The target was a PRC-barrel domain-containing protein from the DPANN group.

Target sequence: MMDEEKRYSRQLIGKKVVTKSGKVFGEVSNMIFEIRTGEILQMILKNVTGYCEGLDLERTKQNEVLVPYSAVVALGDFVVVAEEDII

Starting minibinder sequence: QSYRLTLDALRDREVVERELRRYLDSVARSGAEPDIPVEGDASGLYVDHFLVESGEDRRRLRRRIRRALRSGDRDALVRERASEILAFIAQ

Predicted complex (target, then binder):
């Protein structure tokens, strides 16, 4: 199964980021990638929820919450992350 | 040197051209076959800046790169490719 399920990185912008347990973190605002390999390294979030704020996650110098892309376990209408892979 | 960028940075033509030139210079110095990143990872996500969707797209881009390296006119490829990326992102 290929072309109908291809996703470009920009298509993730605006999707809600949720945990496997259904907790909402926020929305994907931007992504950091390695230009030579094309590897996506981190997601930058906006509209971060109080639950997410309470986790005190890593932030950019511009005070934006970062979530490692390696924590993503599913992509669909939502970006589903494994919270245990973030902490 | 770091080659990390945000997706928003790809909307700046000067940034795109600079990074494309750095890439082409790196390939030229190595003499290796052009390494075109990512046809898709396990999640199916593609990084927009190369716009490589298929094996045919990848082969075509390699040929363009090889031609540009052989001719020594990498600037033309950089300008043309940057225009393609920016037009795609603007959709």
């Amino acid at each position: 199964m290929m072309d109908e399920e291809k996703r470009y990185s920009r298509q993730l912008i605006g999707k809600k980021v949720v945990t496997k347990s259904g907790k909402v973190f926020g929305e994907v605002s931007n992504m950091i990638f390695e230009i030579r390999t094309g590897e996506i390294l981190q997601m930058i979030l906006k509209n971060v929820t109080g639950y997410c704020e309470g986790l005190d996650l890593e932030r950019t110098k511009q005070n934006e919450v970062l979530v490692p892309y390696s924590a993503v376990v599913a992509l669909g209408d939502f970006v589903v992350v494994a919270e245990e892979d973030i902490i | 040197q770091s080659y990390r960028l945000t997706l928003d940075a790809l909307r700046d033509r000067e940034v795109v051209e600079r990074e494309l030139r750095r890439y082409l210079d790196s390939v030229a110095r190595s003499g290796a076959e052009p390494d075109i990143p990512v046809e898709g990872d396990a999640s199916g996500l593609y990084v927009d800046h190369f716009l490589v969707e298929s094996g045919e797209d990848r082969r075509r881009l390699r040929r363009r790169i090889r031609r540009a390296l052989r001719s020594g006119d990498r600037d033309a490829l950089v300008r043309e490719r940057a225009s393609e990326i920016l037009a795609f992102i603007a959709q």

All structures and effects described here are model predictions, and none was tested experimentally.

The first step introduced L7→F into the binder's first helix, and the predicted outcome was a large improvement in binding. Leucine had touched target S9, M31 and F33. Phenylalanine exchanged S9 for target R10 and I13 and kept the backbone hydrogen bonds to target N30 and M31. The larger ring probably filled this mostly hydrophobic patch better, although the pose also shifted. F7 entered the working design.

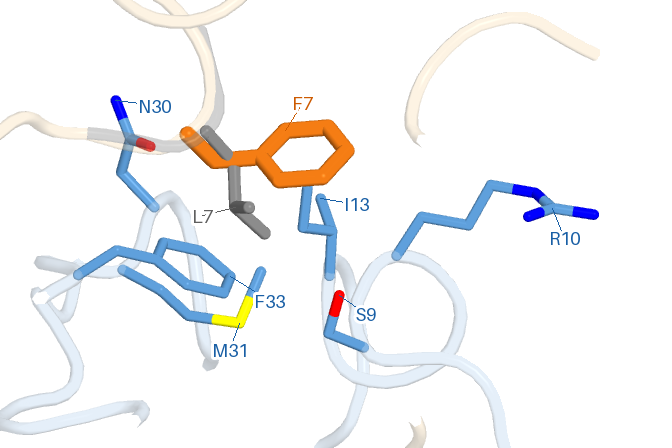
L7→F beside target S9, R10, I13, M31 and F33, with the old side chain gray, the new one orange and target residues blue. The close-ups each come from a single predicted structure, whose polar contacts are dashed; the discussion ignores those that don't recur across predictions.

The binder loop mutant D48→M was classified as strongly reducing predicted affinity. D48 had shared a backbone hydrogen bond with target R7, whereas the variant could not be placed reliably. Methionine could make the same bond, so this contact did not explain the loss.

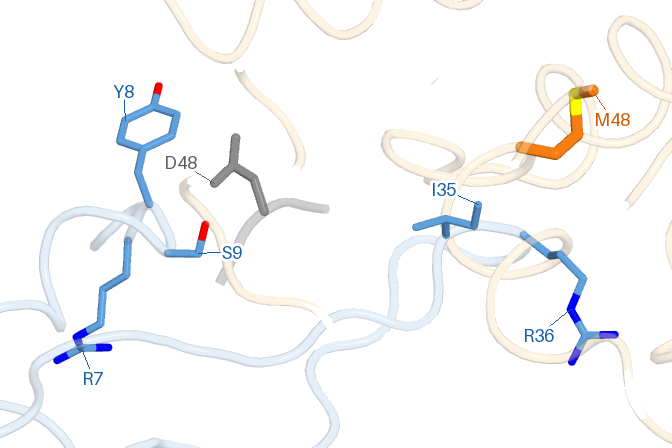
D48→M overlaid on the earlier pose, near target R7, Y8 and S9.

Checked in silico, the binder loop substitutions Y3→R, V47→Y and F50→D looked like a major downgrade. Y3 had contacted target I35 and R36, V47 target R7, S9 and Y69, and F50 target F33 and G38. No dependable pose remained. Replacing aromatic rings with charges may have cost nonpolar packing, but no substitution was isolated.

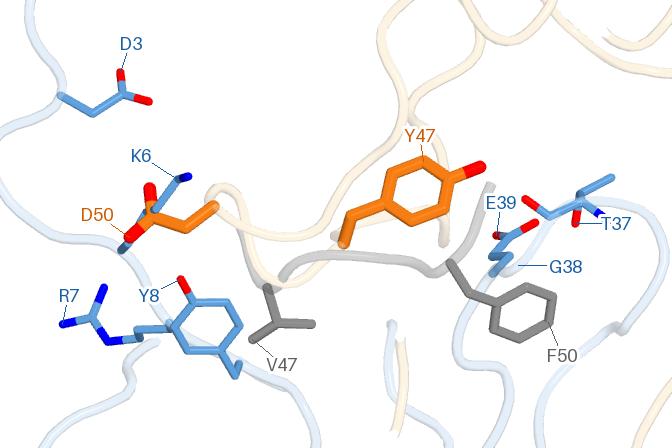
V47→Y and F50→D overlaid on the earlier pose, near target R7, Y8, T37 and G38.

According to the prediction, the I85→Y variant bound far worse than the working design. I85, in the binder's fourth helix, had no persistent target contact, and the variant's placement was uncertain. The bulkier ring may have disturbed the binder's own fold.

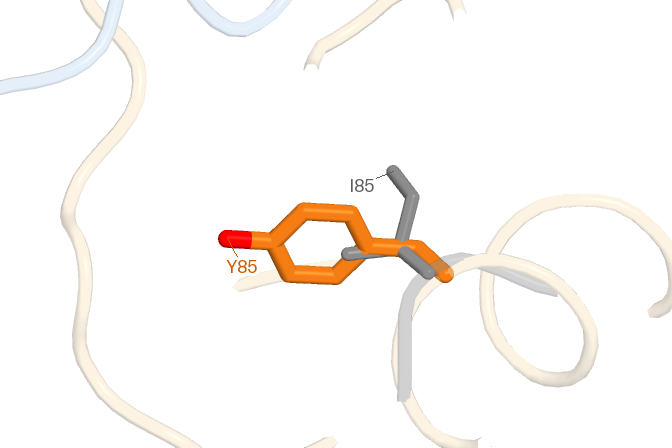
I85→Y overlaid on the earlier pose, with no target residue close enough to draw.

Y3→L, R4→M and D35→L were made together in the binder, and predicted binding declined sharply. Y3 had rested against target I35 and R36, and the strand residue R4 against target I32 and L41, while loop residue D35 had no regular partner. The variant lacked a convincing pose, leaving the cause unresolved.

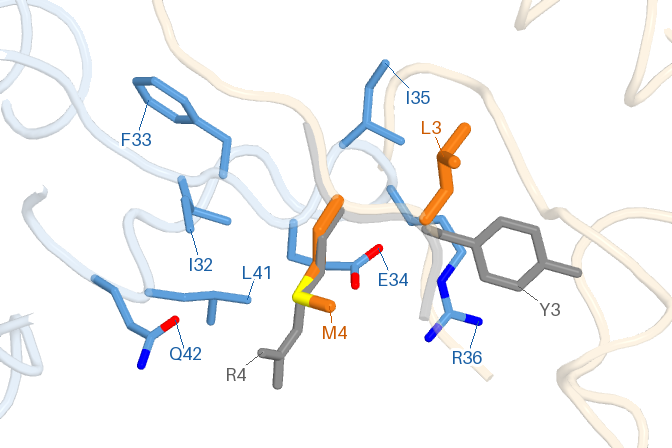
R4→M and Y3→L near target I32, I35, R36 and L41.

The binder mutant combining F7→W, D8→N and F88→N fell into the strongly affinity-reducing class in the model. F7 had occupied the patch around target M31, D8 had hydrogen-bonded to target N30, and F88 in the fourth helix had grazed target S9. No reliable complex emerged. Tryptophan may have been too large, though the other substitutions could have contributed.

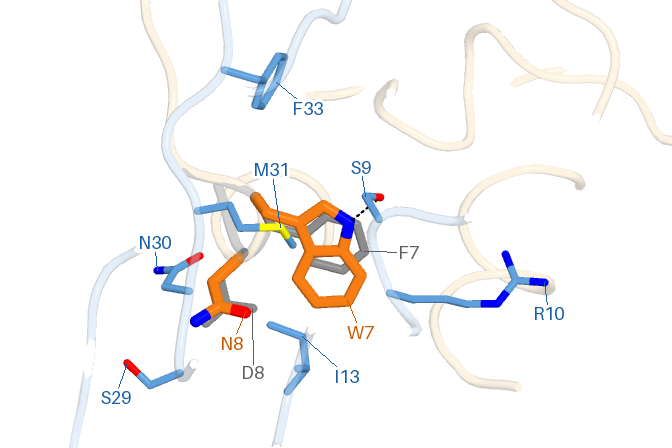
F7→W and D8→N near target R10, I13, N30, M31 and F33.

On computational inspection, V47→I in the binder loop appeared to be a substantial downgrade. Valine had nestled against target R7, S9 and Y69, but with isoleucine the binding mode was undefined. Sensitivity to one added methylene group suggested little spare room there.

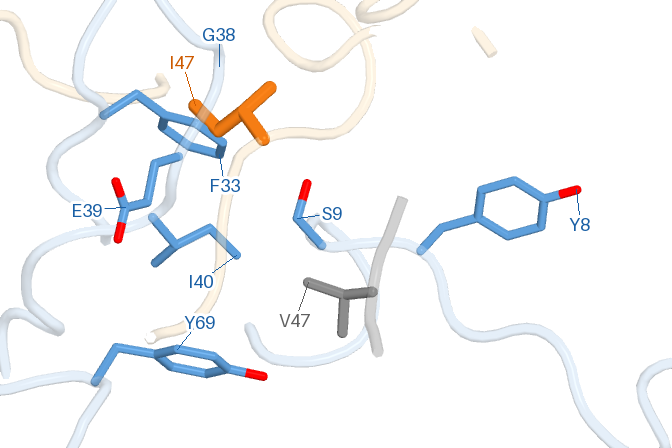
V47→I overlaid on the earlier pose, near target Y8, S9, I40 and Y69.

The binder carrying T6→K, E19→L and L51→S was predicted to bind much more weakly than the working design. Strand residue T6 had brushed target N30, M31, I32 and I44, helical E19 had met target I35, and loop residue L51 target G38. Without a trustworthy new pose, the loss could not be assigned to any of them.

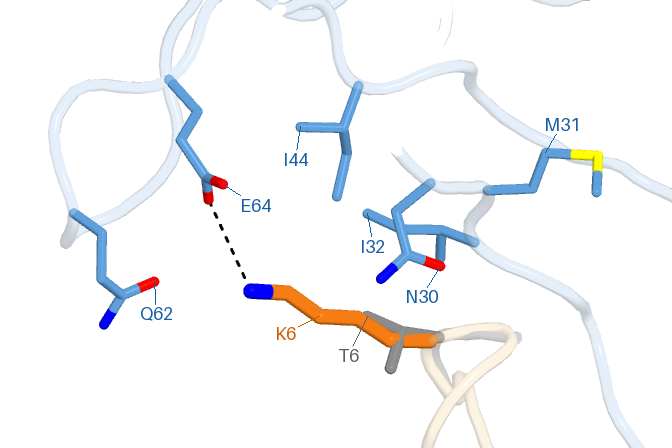
T6→K near target N30, I32, I44, Q62 and E64.

The next step brought D41→A, L51→G and G55→A into the binder, and the predicted result was a large improvement. Of these positions, only loop residue 51 had steadily touched the target, at G38, and glycine gave up that contact. Elsewhere, binder D48 gained packing and a hydrogen bond with target S9, while binder H49 left target E39. The loop may have settled more favorably, but no single substitution could be credited. All three were carried forward.

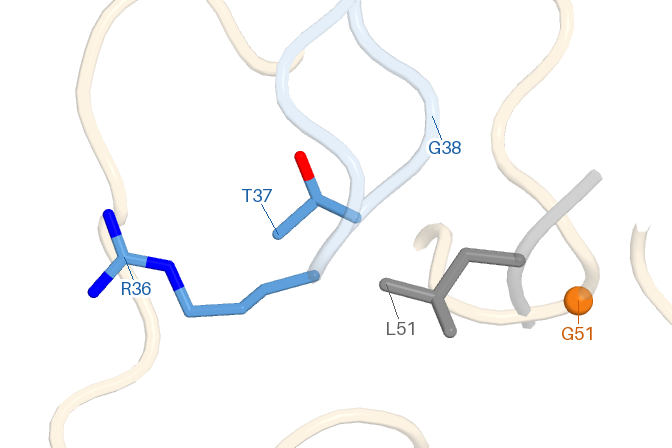
L51→G near target R36, T37 and G38.

The binder strand mutant T6→Y was classed as markedly lowering computed affinity. Threonine had skimmed target N30 to F33 and I44, whereas tyrosine leaned on I44 and hydrogen-bonded to target Q62. However, binder D8 lost its backbone hydrogen bond with target N30, and binder E19 parted from target I35. Accommodating the ring apparently cost more than its contacts returned.

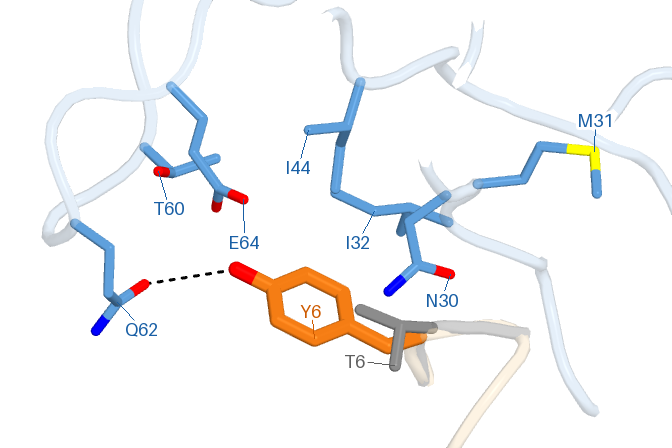
T6→Y near target N30, I32, I44 and Q62.

Examined in silico, Y3→M, D35→R and D48→V amounted to a considerable downgrade of the binder. M3 preserved the contacts with target I35 and R36. Binder D35 had by now formed a salt bridge with target R36, which the like-charged arginine scarcely reached. V48 touched target S9, F33, G38 and I40 but lost aspartate's hydrogen bonds to S9. Either polar loss could have mattered.

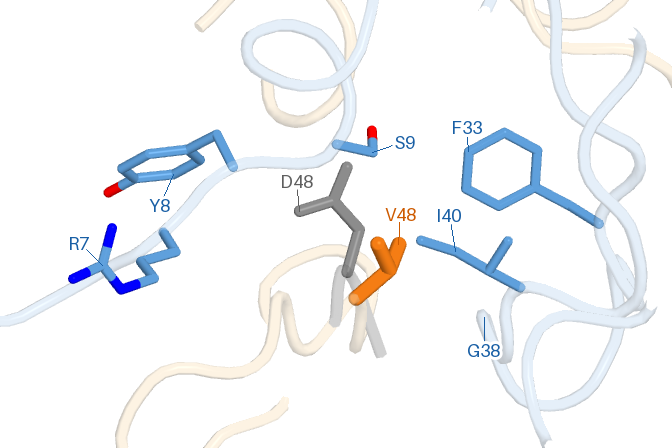
D48→V near target Y8, S9, F33, G38 and I40.

By prediction, the Y3→F variant bound about as well as the working design, and it was not adopted. Binder F3 kept the backbone hydrogen bond with target I35 and the contact with target R36, although packing against I35 lapsed. The hydroxyl therefore seemed dispensable.

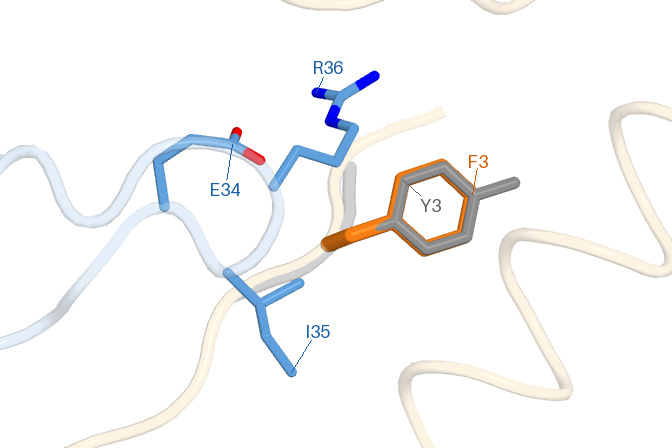
Y3→F near target E34, I35 and R36.

When F7→I was made in the binder, the modelled outcome was a steep decline in binding. The ring had spanned target R10, I13, M31 and F33, and the isoleucine variant found no settled pose. As with the original leucine, a smaller aliphatic side chain probably covered this patch less well.

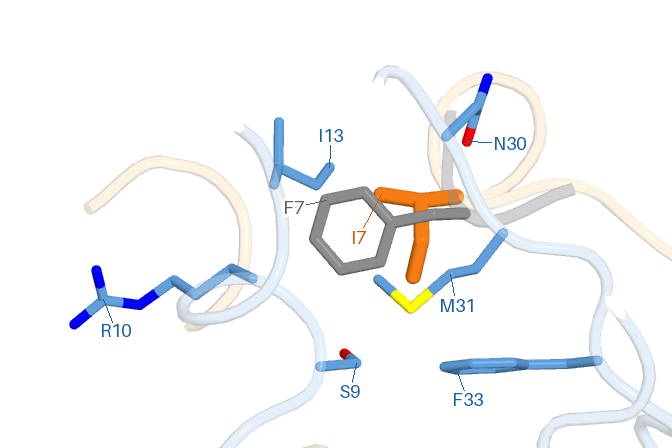
F7→I near target R10, I13, M31 and F33.

The binder mutant with L10→I, D35→L and G44→A was predicted to be strongly affinity-reducing. Helical L10 had lain against target F33, D35 had paired with target R36, and loop residue G44 had made a backbone hydrogen bond with target R7. The new contacts could not be determined. Loss of the salt bridge, β-branching in the helix and a stiffer loop were all plausible causes.

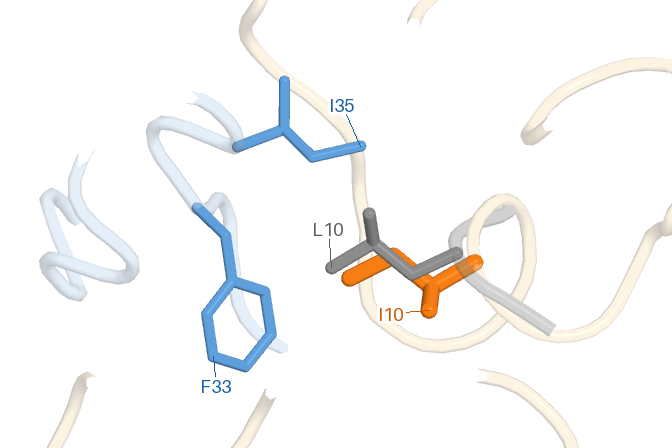
L10→I near target F33 and I35.

A computational check of F7→V, E19→M and P37→I showed a pronounced downgrade of the binder. V7 retained the backbone hydrogen bonds but packed only against target M31. I37 lost proline's contacts with target E34, R36 and T37, while M19 added target F33 to its I35 contact, and the pose moved. Reduced coverage at position 7 fitted earlier steps, although its share was not separable.

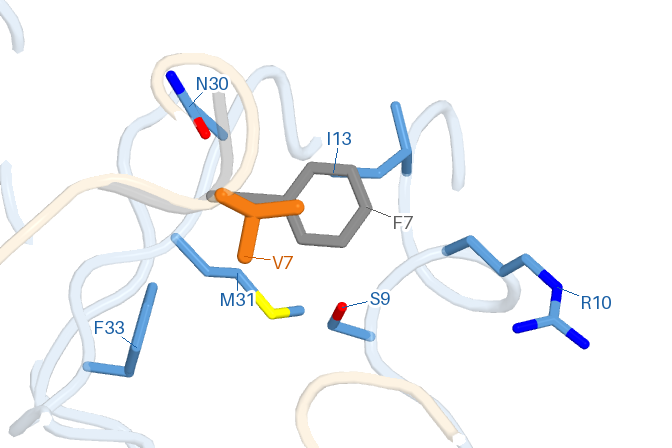
F7→V near target R10, I13, M31 and F33.

The model indicated that the binder with R4→K, A41→E and L45→F bound much like the working design, which was retained. K4 still lay against target I32 and L41, and E41 only brushed target E39. F45 extended leucine's contacts with target V72 and L75 to V73 and A74, but the combination gave no evident net benefit.

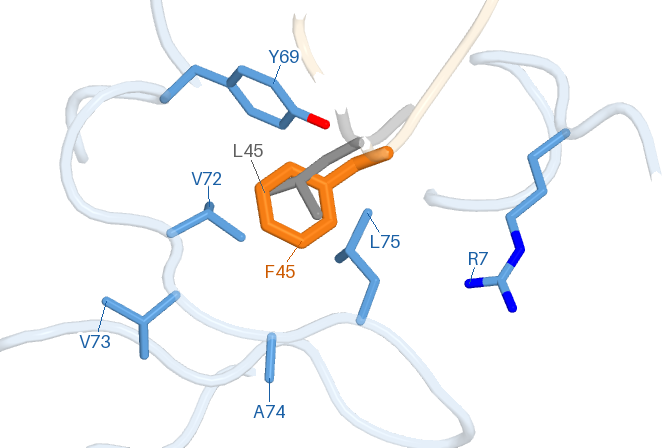
L45→F near target V72, V73, A74 and L75.

The best design overall carried L7→F, D41→A, L51→G and G55→A, and was predicted to bind far better than the starting minibinder.

Final sequence: QSYRLTFDALRDREVVERELRRYLDSVARSGAEPDIPVEGAASGLYVDHFGVESAEDRRRLRRRIRRALRSGDRDALVRERASEILAFIAQ

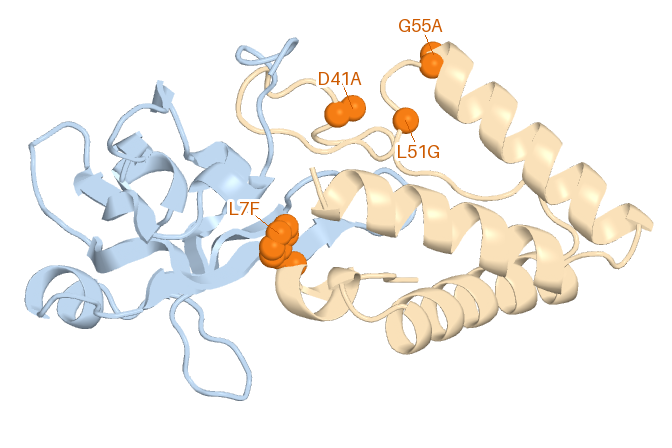
The final complex, with the target pale blue, the binder pale orange and side chains differing from the start as orange spheres.

Overall, the predictions favored a binder that hydrogen-bonded to the backbone of target M31, F33 and I35 through positions 7, 5 and 3, and covered the neighboring hydrophobic surface. The clearest preference was for phenylalanine at binder position 7, over leucine or isoleucine; valine and tryptophan fared poorly but appeared only in combinations. Nonpolar binder residues L5, L10, L20, F50 and I89 surrounded target F33 and I35. Binder position 3 accepted tyrosine or phenylalanine, and, in one combination, position 4 accepted lysine and position 45 phenylalanine.

The favored polar contacts came from binder aspartates, with D8 facing target N30, D35 target R36 and D48 target S9. Small residues at binder positions 41, 51 and 55 helped as a group. The predictions disfavored tyrosine at binder positions 6 and 85, isoleucine at 47 and methionine at 48, and argued against gaining new contacts at the expense of existing hydrogen bonds or salt bridges.